# Fitting a nanobody to ribosomal silencing factor RsfS

How do you cover a greasy patch of protein when charged groups lie all around it? That is the problem posed by this site on the bacterial ribosomal silencing factor RsfS, where aromatic and aliphatic side chains on strands and helices sit beside loops rich in acidic and basic residues. A binder has to displace water from the nonpolar surface without leaving buried polar groups unpaired.

All structures and outcomes here come from a structure prediction model, not from measurement, and real binding may differ.

The target sequence is: MAVTPFELARIAAVAADDKKAKDILVLDLSDQTDVCDYFVICTGDNARMADSIVDEIREKIRKNTGLSPLSTEGREGLKWILVDYGSVVVHVFQPEVRDYYRLERLWEDAPRVDVGLEA

The starting nanobody is: EVQLVESGGGLVQPGGSLTLSCAASGFTLSEYIQAWYRQAPGKKRELVAGVLPSGIKGYMDSVKGRFTISRDNAKNSVYLQMNSLRAEDTAVYYCAAFYIQDADTDYWGQGTLVTVSS

Backbone model:
Amino acid sequence: MAVTPFELARIAAVAADDKKAKDILVLDLSDQTDVCDYFVICTGDNARMADSIVDEIREKIRKNTGLSPLSTEGREGLKWILVDYGSVVVHVFQPEVRDYYRLERLWEDAPRVDVGLEA
Amino acid sequence: EVQLVESGGGLVQPGGSLTLSCAASGFTLSEYIQAWYRQAPGKKRELVAGVLPSGIKGYMDSVKGRFTISRDNAKNSVYLQMNSLRAEDTAVYYCAAFYIQDADTDYWGQGTLVTVSS
């Protein structure tokens, strides 16, 4: 079954939310770069939570789409984990790392995408 | 031995251009997130531009459209092309590299001064 980049991003965001990730942000990069269409950014409060978020994202995407990541980086440290699906790149941070590097601000003018997450 | 060495700073007129270079030794720069930061006198260090290992580039709004980051993997180097320079771009520019798998592993260059003045 074919999945759109938007639907892939939505599955990732929902999976992150199911694992209680905080500050979930979906950015539309399609007008900013031709390398990917969406970033999904979220925060896990500690290493265990960050790892659990990544596992849920990978599980949900695999079950719903059959896709596996092209790469996964940062699982050793669990402070910043990057899961690359090509059209969608997922970033899972611990809070201090997210605040320290502030790298999401490099795409601050990218449109925020509402994927229907509950409060 | 791990090093990041910046070069290319100098004095330039408003509207002018400079290219900053950052050469890495002791590690493979393309495996790291590379970012340029700058610090003006009396100001906090601020993020300018960055490139992910995947090649995805990003810029702060203040420099978007004027600055271009690029990476040359064969030379283990990253560059910042700065065009249409303004007085507010005057700062010491720092090259930094962050290892995504261990956020405690970061490397910083010594900085190179860019002065934009008539």
């Amino acid at each position: 079954m074919a999945v759109t980049p938007f639907e892939l991003a939505r599955i990732a965001a929902v999976a992150a939310d199911d694992k209680k990730a905080k500050d979930i942000l979906v950015l539309d990069l399609s007008d900013q770069t031709d390398v990917c269409d969406y970033f999904v950014i979220c925060t896990g409060d500690n290493a265990r939570m960050a790892d659990s978020i990544v596992d849920e994202i990978r599980e949900k995407i695999r079950k719903n789409t059959g896709l596996s990541p092209l790469s996964t980086e940062g699982r050793e440290g669990l402070k910043w984990i990057l899961v690359d699906y090509g059209s969608v790149v997922v970033h899972v941070f611990q809070p201090e790392v997210r605040d320290y590097y502030r790298l999401e601000r490099l795409w601050e003018d990218a449109p925020r995408v509402d994927v229907g997450l509950e409060a | 031995e791990v090093q990041l060495v910046e070069s290319g700073g100098g004095l330039v007129q408003p509207g002018g251009s400079l290219t900053l270079s950052c050469a890495a030794s002791g590690f493979t720069l393309s495996e790291y997130i590379q970012a340029w930061y700058r610090q003006a006198p009396g100001k906090k260090r601020e993020l300018v531009a960055g490139v992910l290992p995947s090649g995805i580039k990003g810029y702060m709004d203040s420099v978007k459209g004027r600055f271009t980051i690029s990476r040359d993997n064969a030379k283990n180097s990253v560059y910042l092309q700065m065009n249409s320079l303004r007085a507010e771009d005057t700062a010491v520019y720092y090259c930094a590299a962050f290892y995504i798998q261990d956020a405690d592993t970061d490397y910083w260059g010594q900085g190179t001064l860019v002065t934009v003045s008539s």

Residues are numbered sequentially along each chain, not by an antibody scheme. Each mutant is built on the current lead, the best design so far, which at first is the starting nanobody.

## 1. What does A103→V do in the binder's CDR3?

The predicted effect is neutral. The model cannot place the starting nanobody reliably, so there are no earlier contacts to compare. The new valine rests against target K79, W80 and V97, and its backbone hydrogen-bonds to target Y101. These plausible contacts bring no overall advantage, and the alanine stays.

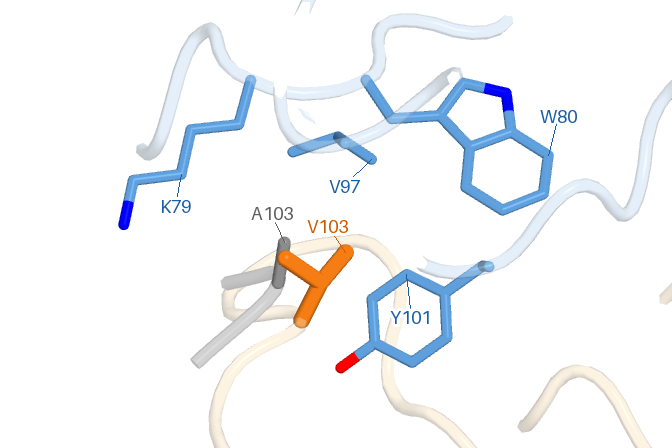
A103→V is shown with the old side chain in gray, the new one in orange, and target K79, W80, V97 and Y101 in blue. Throughout, dashed lines are the polar contacts of just the one model drawn; the text counts only contacts that most of the models share.

## 2. What comes of I33→V in CDR1 with L52→I and Y59→L in CDR2?

By the model, this mutant is about as likely to bind as the start. The swaps remove a methyl group, move a branch point and replace an aromatic ring with an aliphatic chain. The binder still has no dependable placement, so none of them is kept.

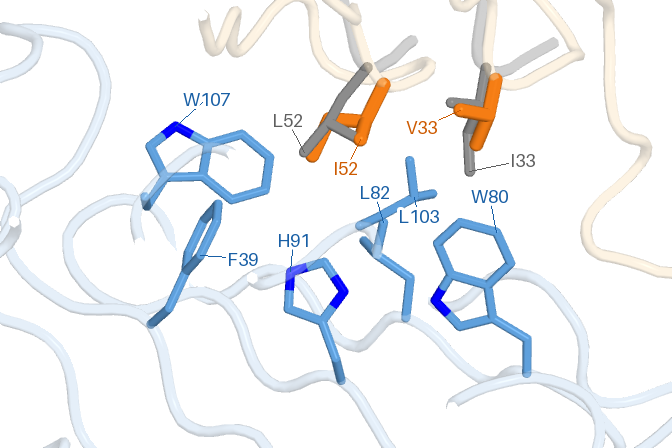
L52→I and I33→V appear with target F39, W80, L82, H91, L103 and W107.

## 3. How does the binder fare with G58→Y in CDR2 and I100→F in CDR3?

It is a poorer predicted binder, and both swaps are dropped. Each adds an aromatic ring, one where there was no side chain at all. With neither design reliably docked, contacts cannot explain the decline or assign it to either swap.

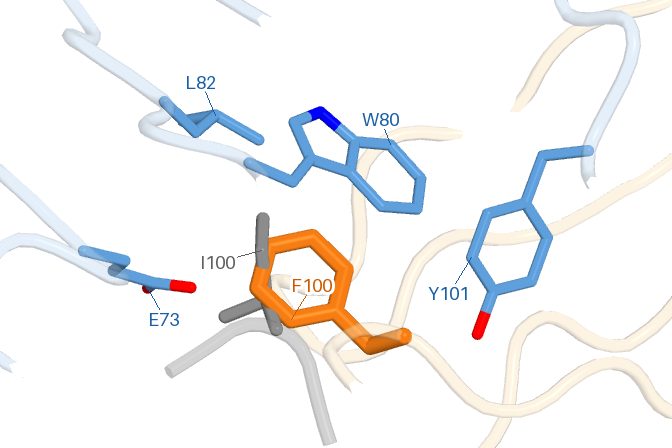
I100→F is drawn beside target E73, W80, L82 and Y101.

## 4. What happens with F98→I in CDR3?

The modelled interface improves, and this mutant becomes the current lead. The previously uncertain complex now has a defined arrangement, with binder I98 against the ring of Y101 on a target helix. Isoleucine keeps the position hydrophobic, and its smaller, branched shape may fit where phenylalanine's rigid ring does not.

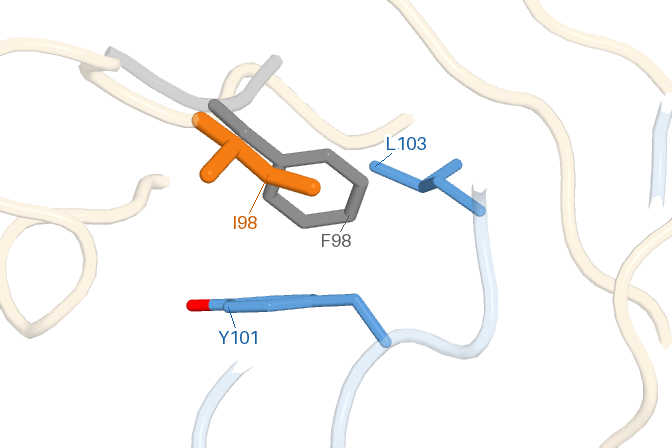
F98→I is shown near target Y101 and L103.

## 5. Does K57→M in CDR2 change anything?

The prediction is essentially unchanged, so lysine stays. With either side chain, binder residue 57 hydrogen-bonds to target W107 through its backbone. A main-chain contact can survive a change of side chain, which probably explains why losing the positive charge matters so little.

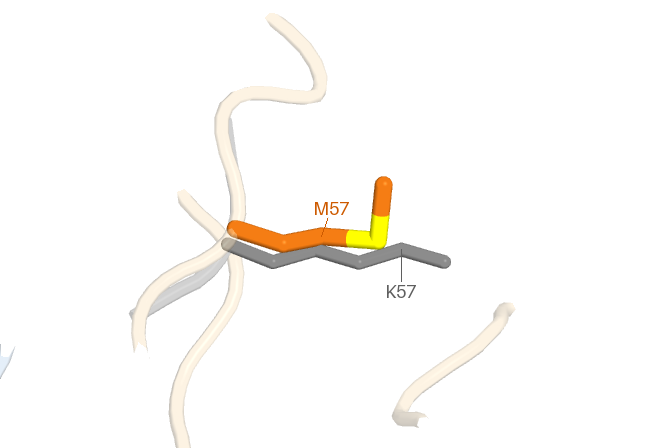
K57→M is shown with no target residue close enough to be drawn.

## 6. What is the effect of G58→S in CDR2?

The predicted effect is strongly negative. In the current lead, binder G58 just grazes target L106 and W107, whereas with serine the model no longer settles on a complex. There may be no room for even a small side chain, or the backbone may need a conformation that glycine adopts most easily. Glycine is retained.

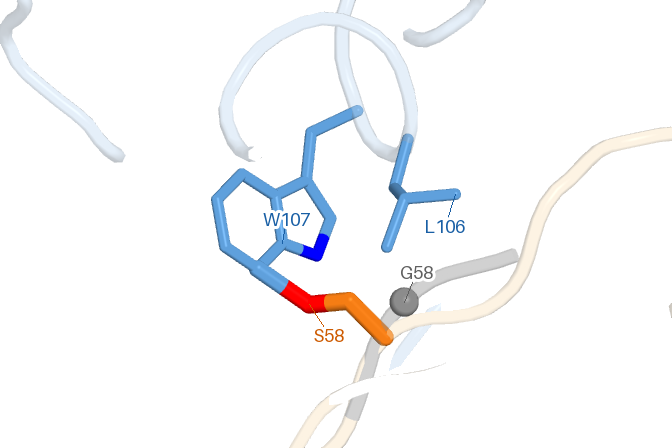
G58→S appears beside target L106 and W107.

## 7. What follows from L52→I in CDR2 plus D106→F in CDR3?

The pair is predicted to destabilize the complex greatly and is discarded. Beforehand, binder L52 lies against target F39 and W107, while binder D106 touches and hydrogen-bonds to target Y101. Afterward, no reliable arrangement remains. Phenylalanine cannot make that side-chain hydrogen bond, and isoleucine branches closer to the backbone than leucine, so either swap could be responsible.

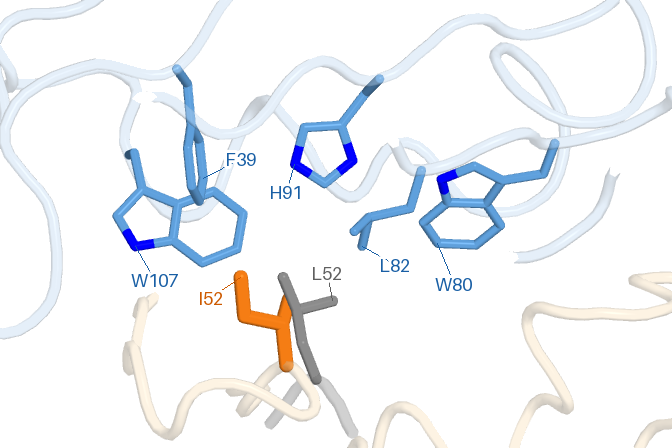
L52→I is drawn among target F39, W80, L82, H91 and W107.

## 8. How do G58→Y in CDR2 and D102→E in CDR3 play out?

This mutant is far less likely to bind, by the model, and the current lead stands. Binder G58 originally skims target L106 and W107, and binder D102 lightly meets target K79, but the mutant cannot be placed with any certainty. Since even serine is poorly tolerated at position 58, the much larger tyrosine is the likelier cause.

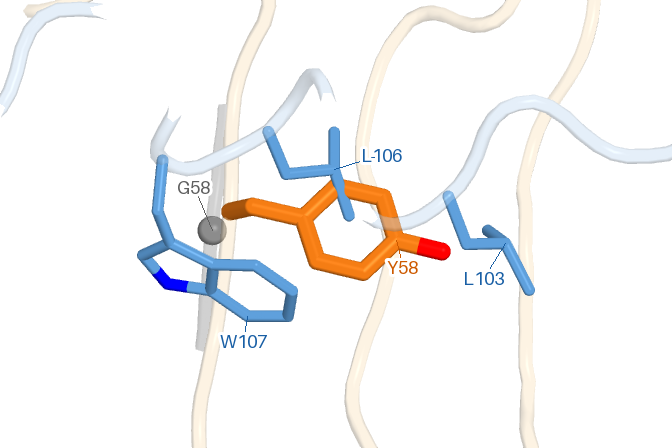
G58→Y, with the mutant laid onto the earlier design's pose, is shown near target L103, L106 and W107.

## 9. What if CDR2 takes G50→E, L52→I and Y59→W together?

The modelled interface deteriorates sharply, and the swaps are left behind. In the current lead, binder G50 and Y59 brush target L106, and binder L52 meets target F39 and W107. The mutant loses its defined position. A glutamate beside nonpolar surface could be costly in both space and desolvation, but its effect cannot be separated from the other two.

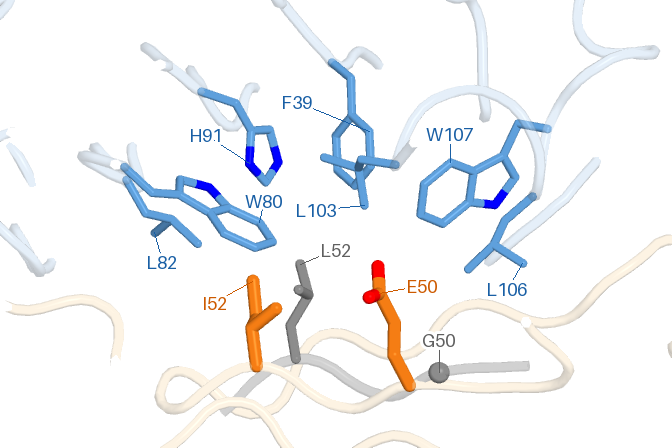
L52→I and G50→E appear with target residues including F39, W80, L106 and W107.

## 10. What does L52→D do in CDR2?

It gives a far poorer predicted binder, so leucine stays. Binder L52 nestles against the rings of target F39 and W107, and with aspartate the model finds no trustworthy docking. A likely reason is that a carboxylate here would shed its water with little to compensate, while the leucine's hydrophobic contact is lost.

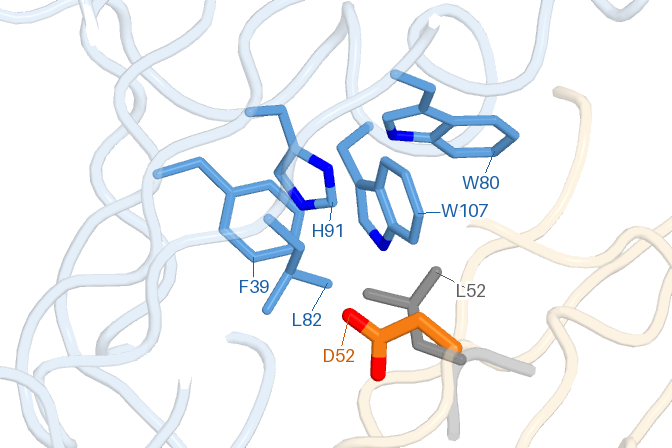
L52→D is shown among target F39, W80, L82, H91 and W107.

## 11. How does D102→E in CDR3 behave alone?

The modelled interface holds about level, and the swap is not adopted. Binder D102 has only a glancing contact with target K79, while the longer glutamate comes near the like charge of target E76, apparently at little cost. This strengthens the inference that G58→Y causes the decline in mutant 8.

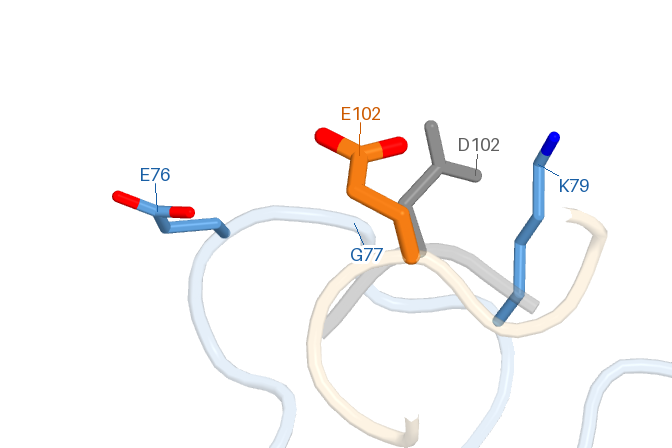
D102→E is drawn near target E76, G77 and K79.

## 12. What results from I33→V in CDR1 with I100→L and Q101→N in CDR3?

Together they are predicted to stabilize the complex, and all three enter the current lead. Binder V33 keeps the contact with target W80 but gives up target L103. Binder L100 retains target W80 and L82 and also reaches E73.

Binder Q101 previously hydrogen-bonds to the backbone of target G74. The shorter N101 bonds to the backbone of target G74 and R75, leans on E76 and pairs main chain to main chain with G77. Its amide seems well matched to this target loop, although no single swap can claim the gain.

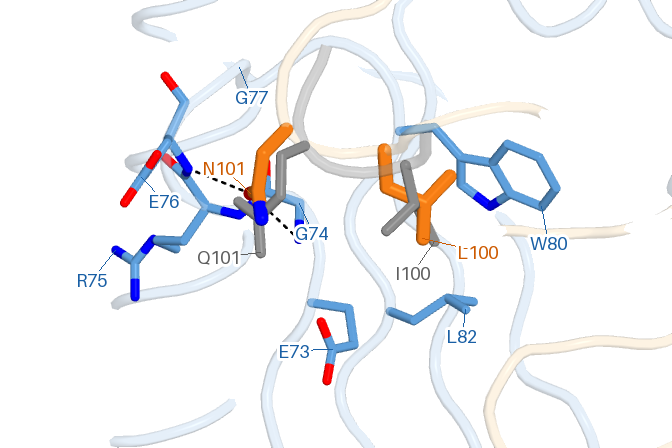
Q101→N and I100→L appear with target E73 through G77, W80 and L82.

## 13. What difference does P53→I make in CDR2?

The predicted effect is negligible. Binder P53 only skirts target L82, whereas isoleucine lies against target E73. Elsewhere, binder I98 gains contact with target W80, and binder D106 with target Y101. The extra packing does not add up to a better prediction, so the current lead is unchanged.

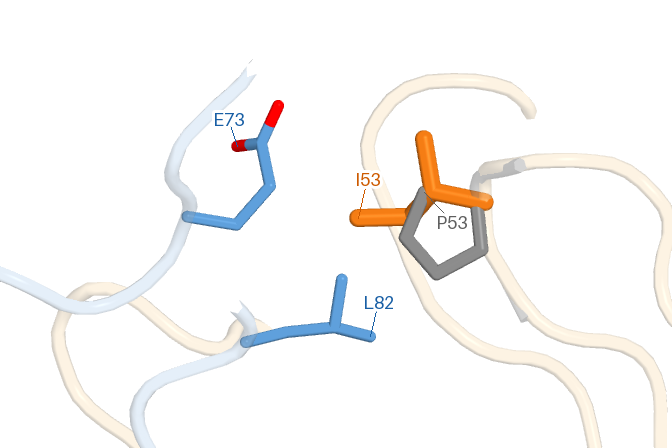
P53→I is shown beside target E73 and L82.

## 14. What about P53→I together with S54→N in CDR2?

This mutant is a better predicted binder and becomes the current lead. Binder I53 again meets target E73. Where binder S54 has no consistent partner, N54 lightly reaches target V35, D84 and V89, while binder K64 loses its packing against target D109.

Because P53→I alone is neutral, the asparagine appears to make the difference, by itself or in concert with isoleucine. Its longer polar side chain may suit this mixed patch, though such faint contacts explain little.

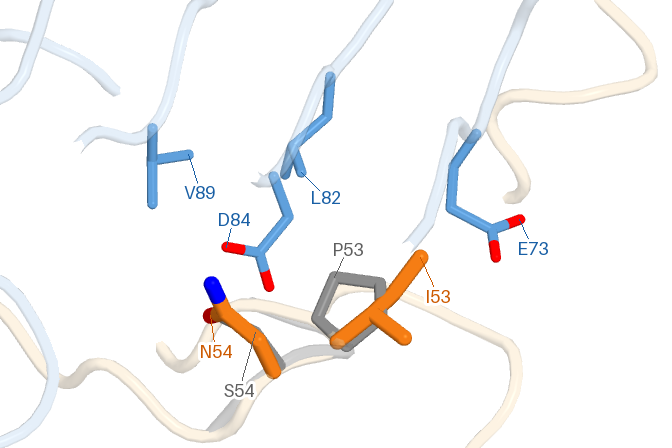
S54→N and P53→I are drawn with target E73, L82, D84 and V89.

## 15. How does the complex respond to D106→T in CDR3?

The predicted effect is positive, and threonine joins the current lead. Both side chains hydrogen-bond to target Y101, but threonine does so without a charge, which may be easier to accommodate beside an aromatic ring.

Other contacts shift too. Binder K64 regains target D109, and binder A103 moves from target K79 to W80. However, binder Y37 loses a hydrogen bond to the backbone of target Y101, binder L47 leaves target L103, and binder D61 approaches the like charge of target E108. With changes this mixed, the cause of the gain remains uncertain.

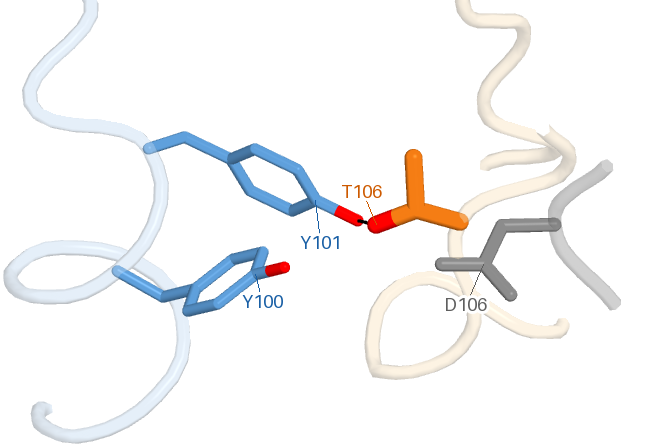
D106→T appears beside target Y100 and Y101.

## 16. Where does A103→L in CDR3 take the design?

By the model, it becomes less likely to bind, so alanine remains. Binder A103 touches target W80 and hydrogen-bonds through its backbone to target Y101. Leucine trades these interactions for packing against target K79, V97 and Y101. Binder N101 gains a main-chain bond to target G77, but binder D104 loses both its packing and its salt bridge with target K79. Valine is tolerated in the starting design, so leucine's greater reach may be what disturbs the loop here.

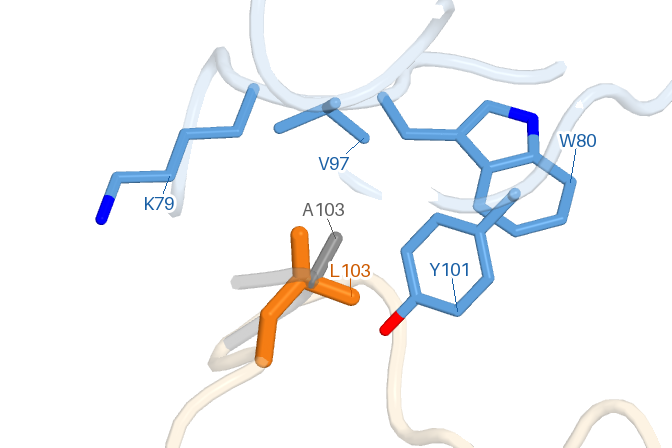
A103→L is shown with target K79, W80, V97 and Y101.

## 17. What does Y59→W in CDR2 do alone?

The modelled interface deteriorates, and tyrosine is kept. Either residue forms the same main-chain hydrogen bond with target L106, so the local contacts do not explain the result. Binder K64 does lose its packing against target D109, but mutant 14 improves despite that same loss.

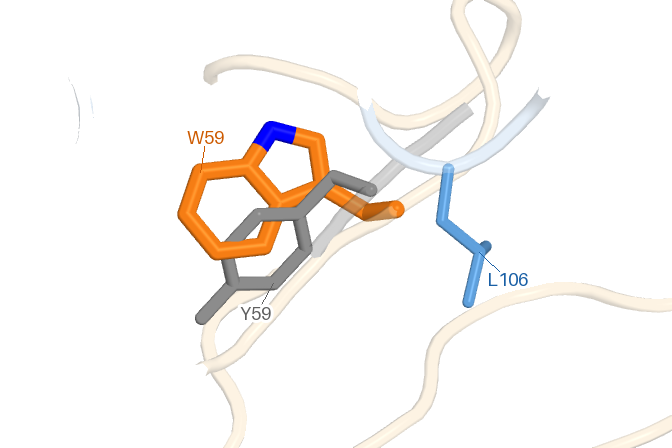
Y59→W is drawn beside target L106.

## The resulting design and its target

The best design overall is mutant 15, a far better predicted binder than the start, with a confidently modelled interface. It carries I33→V, P53→I, S54→N, F98→I, I100→L, Q101→N and D106→T.

Its sequence is: EVQLVESGGGLVQPGGSLTLSCAASGFTLSEYVQAWYRQAPGKKRELVAGVLINGIKGYMDSVKGRFTISRDNAKNSVYLQMNSLRAEDTAVYYCAAIYLNDADTTYWGQGTLVTVSS

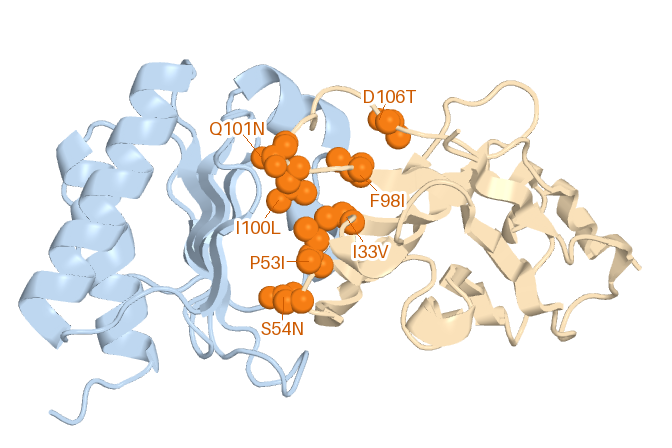
The whole final complex shows the target in pale blue, the binder in pale orange and the side chains that differ from the start as orange spheres.

What, then, does RsfS want from a binder? The predictions favor aliphatic side chains against its aromatic ones. Binder V33, I98 and L100 gather around target W80, with I98 also meeting target Y101, while binder L52 and I56 cover target F39 and W107. The binder's framework adds L47 and M60 against target L106.

Around this core, the model favors compact polar groups: binder N101 for the backbone of target G74 through G77, binder T106 for target Y101, and N54 alongside I53 in CDR2. Salt bridges join binder D104 to target K79 and binder K64 to target D109. The backbones of binder K57, Y59 and A103 supply further hydrogen bonds.

The predictions argue against aspartate at binder position 52, a side chain at 58, tryptophan at 59 and leucine at 103. They favor keeping the core nonpolar and the glycine in place, and choosing side chains for their fit rather than their bulk.